# Binder design against a DUF5615 domain-containing protein from Phnomibacter

Target sequence: MTNSIAIVTDECVDYAITTTLRNAGFEVYAISEQNPAIKDKDVLAIAFAQQALLITEDKDFGELVIRLQLPNNGILLVKMMEAHSQIKAALVLQILQQYNTTLLKAFSVLDANKFRTRSTT

Starting minibinder: SSLEVIVAILRAIIEALIPILGNMIVQNAEEEEEDGYDEYSDDEGQAVLAILNELQDIKERLKERLRQ

In silico complex, binder last:
């Protein structure tokens, strides 16, 4: 896939992810830089307006998009509390490179054990 | 100087291993169950992550030994 997808990283996201993705050529809007301390619904609205994948470490976004079905362009939930920041960032980059635009229609979870994904449409 | 070469080769091997092992975690996505994304333990995945963390630590130590 040659098309680059737009990315929003949530405030709680390890900044190594933001920097690694930018170094690989992705356009990343980091909530920590632009809109610190905003609520999860507002973060989701920003990502939706930008037609961007939202990367977060906060499982509460699952409730917003799966149970409450709020508008979104896909979520990648990273649940790797014990991972070195550089490993976490490398795995996220590998996911973006392998799955690219399919992430925009999915709720996806990367945890210490494996990557899981579910279509939201 | 031959030590410097050997250490550089070791770092390069480790840097190549990291994405290979990472692919074991990400390559074959499993479908989430419809009613949850509950965390569960996978002994192989946990071992792969532990190895990845150790490789990253070794890579940083090798970088420090080459620094002047």
């Amino acid at each position: 896939m040659t098309n680059s997808i737009a990315i929003v990283t949530d405030e709680c996201v390890d900044y190594a992810i933001t920097t690694t993705l930018r170094n690989a050529g992705f356009e990343v809007y980091a909530i920590s830089e632009q809109n610190p301390a905003i609520k999860d619904k507002d973060v989701l609205a920003i990502a939706f307006a930008q037609q961007a994948l939202l990367i977060t470490e906060d499982k509460d976004f699952g409730e917003l998009v799966i149970r409450l079905q709020l508008p979104n362009n896909g979520i990648l939930l990273v649940k790797m509390m014990e991972a070195h920041s550089q490993i976490k960032a490398a795995l996220v980059l590998q996911i973006l490179q392998q799955y690219n635009t399919t992430l925009l229609k999915a709720f996806s979870v990367l945890d210490a054990n494996k990557f899981r994904t579910r279509s939201t449409t | 100087s031959s030590l410097e070469v050997i250490v550089a080769i070791l770092r390069a091997i480790i840097e190549a291993l990291i994405p290979i092992l990472g692919n074991m975690i990400v390559q074959n996505a499993e479908e989430e169950e419809e009613d949850g994304y509950d965390e569960y333990s996978d002994d192989e995945g946990q071992a792969v992550l532990a190895i990845l963390n150790e490789l990253q630590d070794i890579k940083e130590r090798l970088k420090e030994r080459l620094r002047q």

All structures and binding effects here were computed rather than measured, and may be mistaken.

## 1. N to E at position 53

This variant's predicted grip was looser than before, and it was rejected. N53, in the binder's second helix, had hydrogen-bonded to the backbone of target E82 and H84; with glutamate, no reliable pose emerged. Glutamate is longer and cannot donate hydrogen bonds, which probably made it a poor fit.

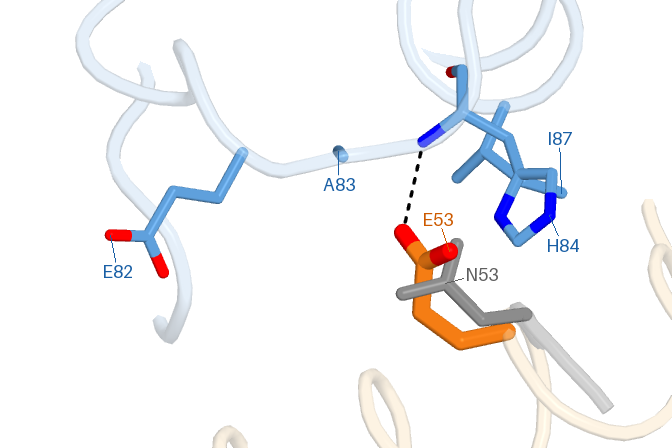
N to E at position 53 near target E82, A83, H84 and I87, with the old side chain gray, the new orange and target residues blue. In every panel, a dashed line is a polar contact in that particular model; the discussion ignores those that don't recur across predictions.

## 2. E to D at position 60

Next to the working design, this variant was predicted to bind equally well, and E60 stayed. Neither acid made lasting target contact from this part of the second helix.

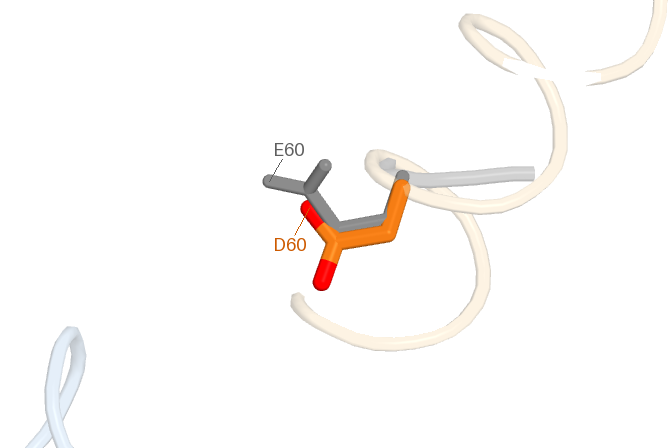
E to D at position 60, with no target residue close enough to draw.

## 3. P to S at position 19

The modelled grip tightened, and this variant became the working design. P19, in the first helix, had a backbone hydrogen bond to target Q94, which serine only grazed. Binder N23 and V26 picked up contacts with Q94 instead. Removing proline may have let the helix settle more favorably.

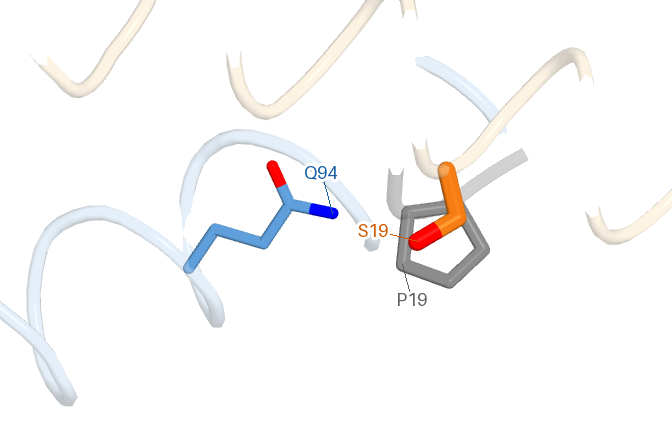
P to S at position 19, beside target Q94.

## 4. Q to M at position 46

Against the working design, this substitution likely lost on predicted binding and was dropped. Glutamine had only brushed target E82 and A112 from the second helix. Methionine rested against E82, but a nonpolar side chain may suit that acid poorly, and binder A29 lost contact with target Y99.

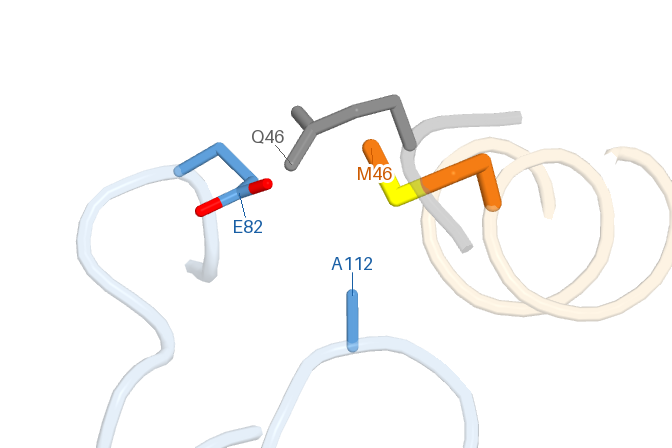
Q to M at position 46, near target E82 and A112.

## 5. E to T at position 44

With this substitution, the binder was predicted to hold more loosely, so E44 stayed. Its faint contact with target N113 disappeared, as did binder E32's packing against target V109 and T117. Threonine's lower helix propensity may have unsettled the second helix.

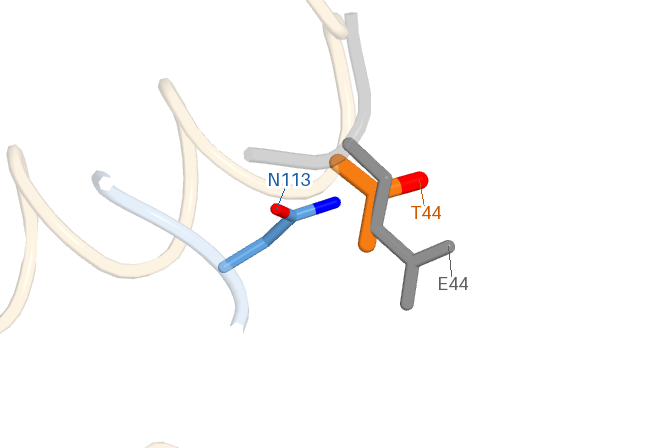
E to T at position 44, near target N113.

## 6. S to D at position 41

The computed grip was looser than before, and the variant was discarded. S41, in the binder's loop, had skimmed target D111 and A112, whereas aspartate kept no stable contact. Repulsion from D111 is a plausible cause.

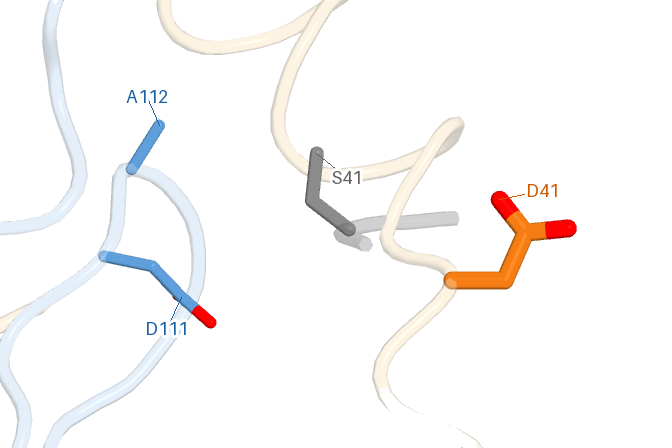
S to D at position 41, near target D111 and A112.

## 7. I to V at position 18

Next to the working design, this variant was predicted to bind better, and it was carried forward. Isoleucine had leaned on target I87; valine touched both I87 and L91 as the pose shifted. Binder L21 also reached L91, and binder I25 reached target L110 and A112. The smaller side chain seemingly let the first helix seat better on this hydrophobic surface.

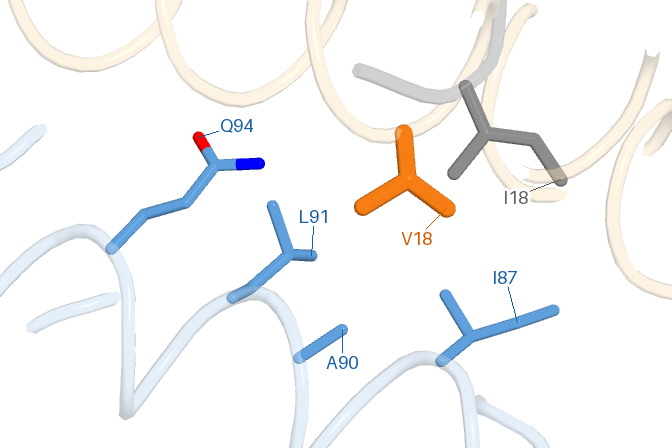
I to V at position 18, facing target I87, A90, L91 and Q94.

## 8. K to L at position 59

The predicted grip neither tightened nor loosened, and K59 was retained. Neither side chain engaged the target consistently, which probably explains why losing the charge mattered little.

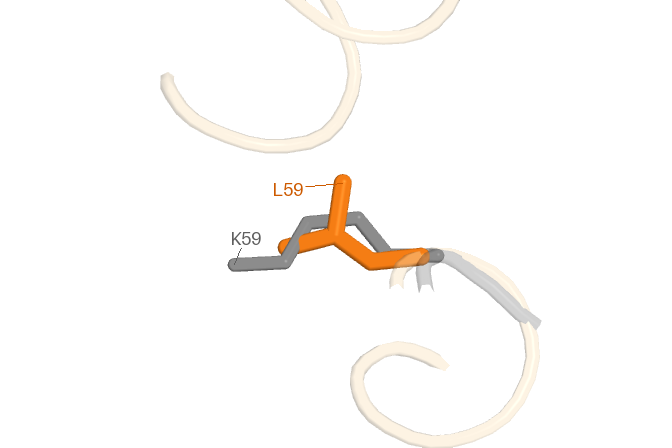
K to L at position 59, with no target residue within drawing range.

## 9. L to R at position 49

Against the working design, this substitution likely lost heavily on predicted binding and was rejected. Leucine had nestled against target E82, A83 and A112 from the second helix; arginine gave no trustworthy pose. Despite the nearby acid, the site appeared to need compact nonpolar packing.

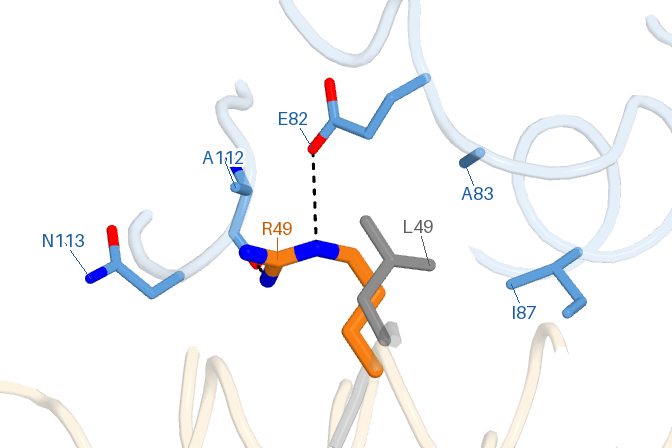
L to R at position 49, among target E82, A83, I87, A112 and N113.

## 10. G to V at position 45

With valine here, the binder was predicted to hold far more loosely, so glycine stayed. G45, in the second helix, had a backbone hydrogen bond to target N113. Valine pressed against N113 instead, while binder Q46 lost its hydrogen bond to target E82 and binder L49 left target A112. These changes do not clearly explain so large a drop.

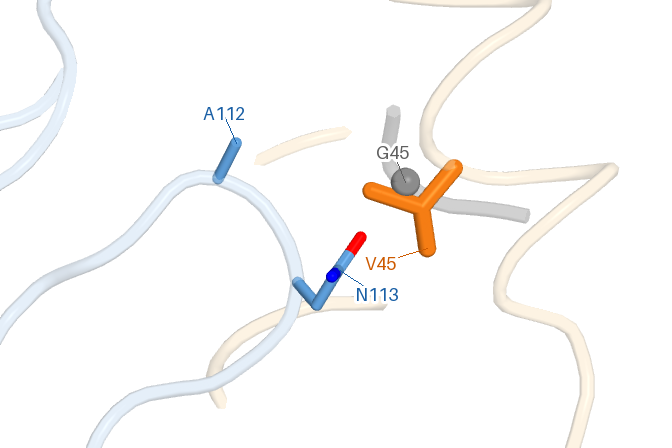
G to V at position 45, beside target A112 and N113.

## 11. E to D at position 30

The modelled grip was no tighter or looser than before, and E30 remained. From the first helix, glutamate had formed a salt bridge with target K114 and backbone hydrogen bonds with F115 and T117. Aspartate kept no persistent contact, suggesting those interactions were dispensable.

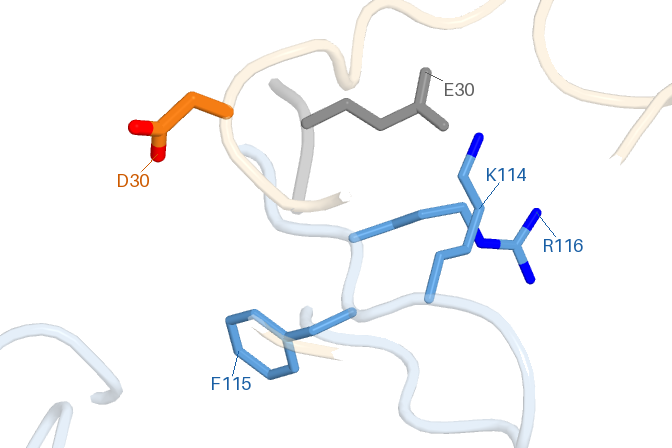
E to D at position 30, near target K114, F115 and R116.

## 12. G to L at position 45 and D to R at position 57

Next to the working design, this variant was predicted to bind better, and both substitutions were kept. Leucine replaced glycine's backbone bond to target N113 with packing, while R57, like aspartate, only grazed target H84. Binder E60 gained a hydrogen bond to H84, and binder Q56 reached target Q86. Neither substitution was tested alone, so the credit cannot be assigned.

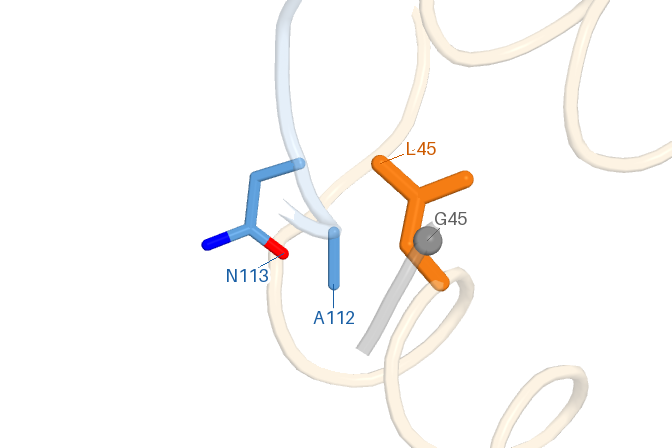
G to L at position 45, beside target A112 and N113.

## 13. A to G at position 29

The computed grip tightened, making this the working design. Alanine, in the first helix, had rested on target F115; glycine only lightly touched K114 and F115. The contacts do not explain the gain, though extra backbone freedom might have helped.

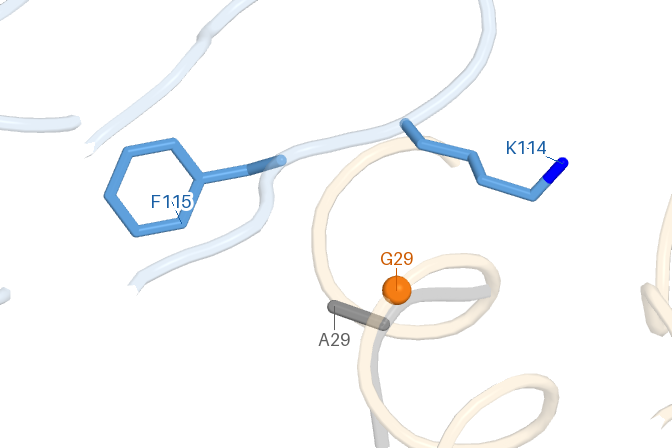
A to G at position 29, near target K114 and F115.

## 14. D to R at position 42

Against the working design, this substitution likely tied on predicted binding and was not kept. Arginine preserved aspartate's packing against target N113 but not its hydrogen bond, so neither that bond nor the negative charge seemed essential.

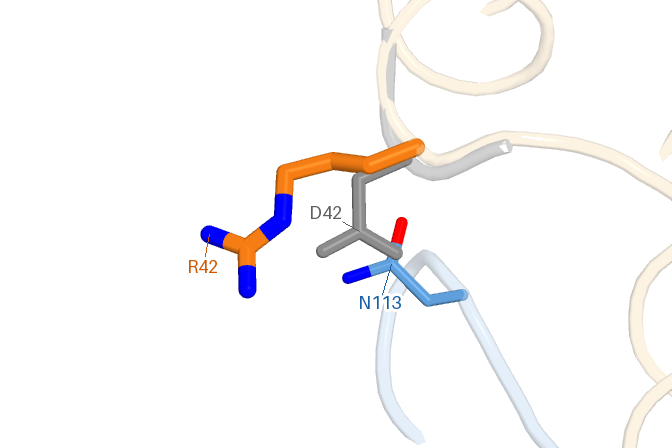
D to R at position 42, beside target N113.

## 15. I to A at position 25

With this substitution, the binder was predicted to hold far more loosely, and I25 stayed. Isoleucine had lain across target A112, N113, K114 and F115, with a backbone hydrogen bond to F115. Alanine yielded no dependable pose, suggesting that the larger hydrophobic side chain anchored the first helix.

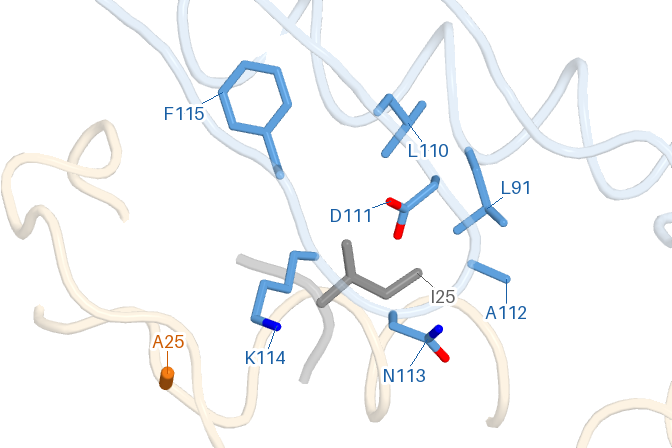
I to A at position 25, overlaid on the earlier pose, near target L91 and L110 through F115.

## 16. L to F at position 21 and I to A at position 25

The predicted grip was far looser than before, and both substitutions were discarded. Phenylalanine extended leucine's contact with target L91 to M80 and A112. Alanine kept the backbone bond to target F115, but of isoleucine's packing partners retained only K114. Added bulk at position 21 apparently could not replace I25.

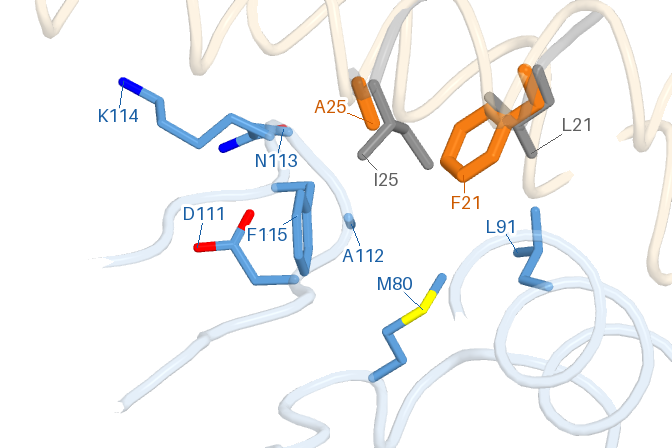
L to F at position 21 and I to A at position 25, near target M80, L91 and D111 through F115.

## 17. L to T at position 45

Next to the working design, this variant was predicted to bind equally well, and L45 stayed. Threonine kept the packing against target N113 and added a hydrogen bond. Since threonine is branched like valine, branching alone is unlikely to explain variant 10, although the surrounding sequence had changed.

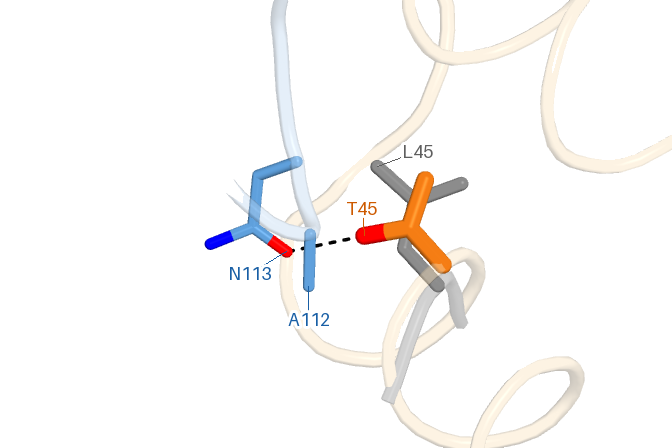
L to T at position 45, beside target A112 and N113.

## 18. S to G at position 19

The modelled grip neither tightened nor loosened, and S19 was retained. Both residues hydrogen-bonded to target Q94 through their backbone, consistent with the earlier gain coming from proline's removal rather than serine's hydroxyl.

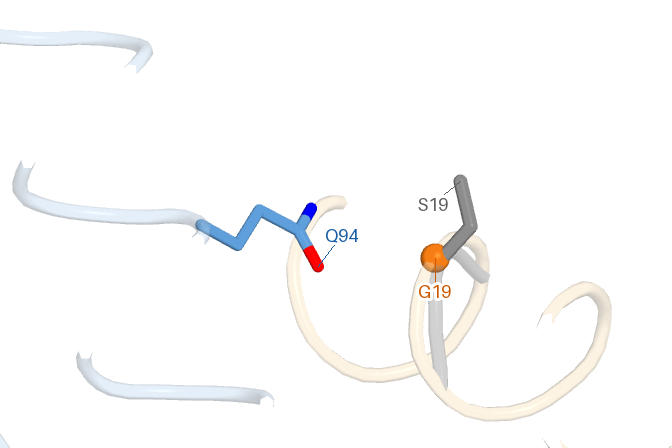
S to G at position 19, beside target Q94.

## The final design and what the target wants

The best design was variant 13, carrying V18, S19, G29, L45 and R57. It had a confidently modelled interface and was predicted to bind far better than the start.

Final sequence: SSLEVIVAILRAIIEALVSILGNMIVQNGEEEEEDGYDEYSDDELQAVLAILNELQRIKERLKERLRQ

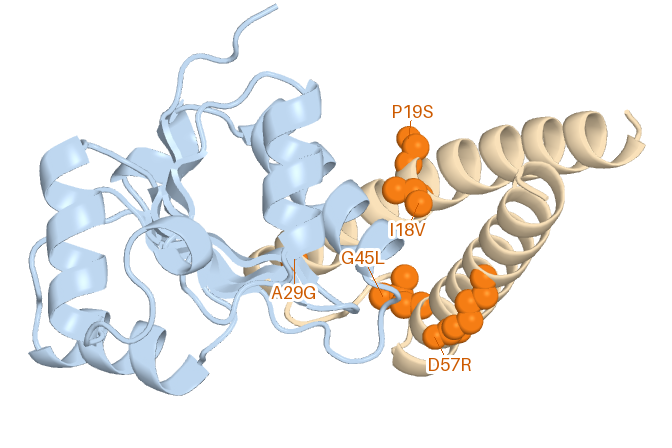
The final complex, with the target pale blue, the binder pale orange and side chains changed from the start as orange spheres.

The predictions favored hydrophobic anchors on both binder helices: isoleucine at 25 against target A112 through F115, and leucine at 49 against target E82 and A83. Binder V18, L21 and L52 covered the target's I87 and L91 patch, with valine preferred to isoleucine at 18.

Among polar contacts, they favored asparagine at 53 for the backbone of target E82 and H84, and glutamine at 46 beside E82. Binder E32 and D38 formed salt bridges with target K114, though neither was varied. Serine or glycine suited position 19, and glycine suited 29. Leucine or threonine at 45 fitted against target N113, both tested only alongside R57.

The predictions weighed most strongly against alanine at 25, arginine at 49 and valine at 45. They also disfavored glutamate at 53, methionine at 46, threonine at 44, aspartate at 41 and proline at 19.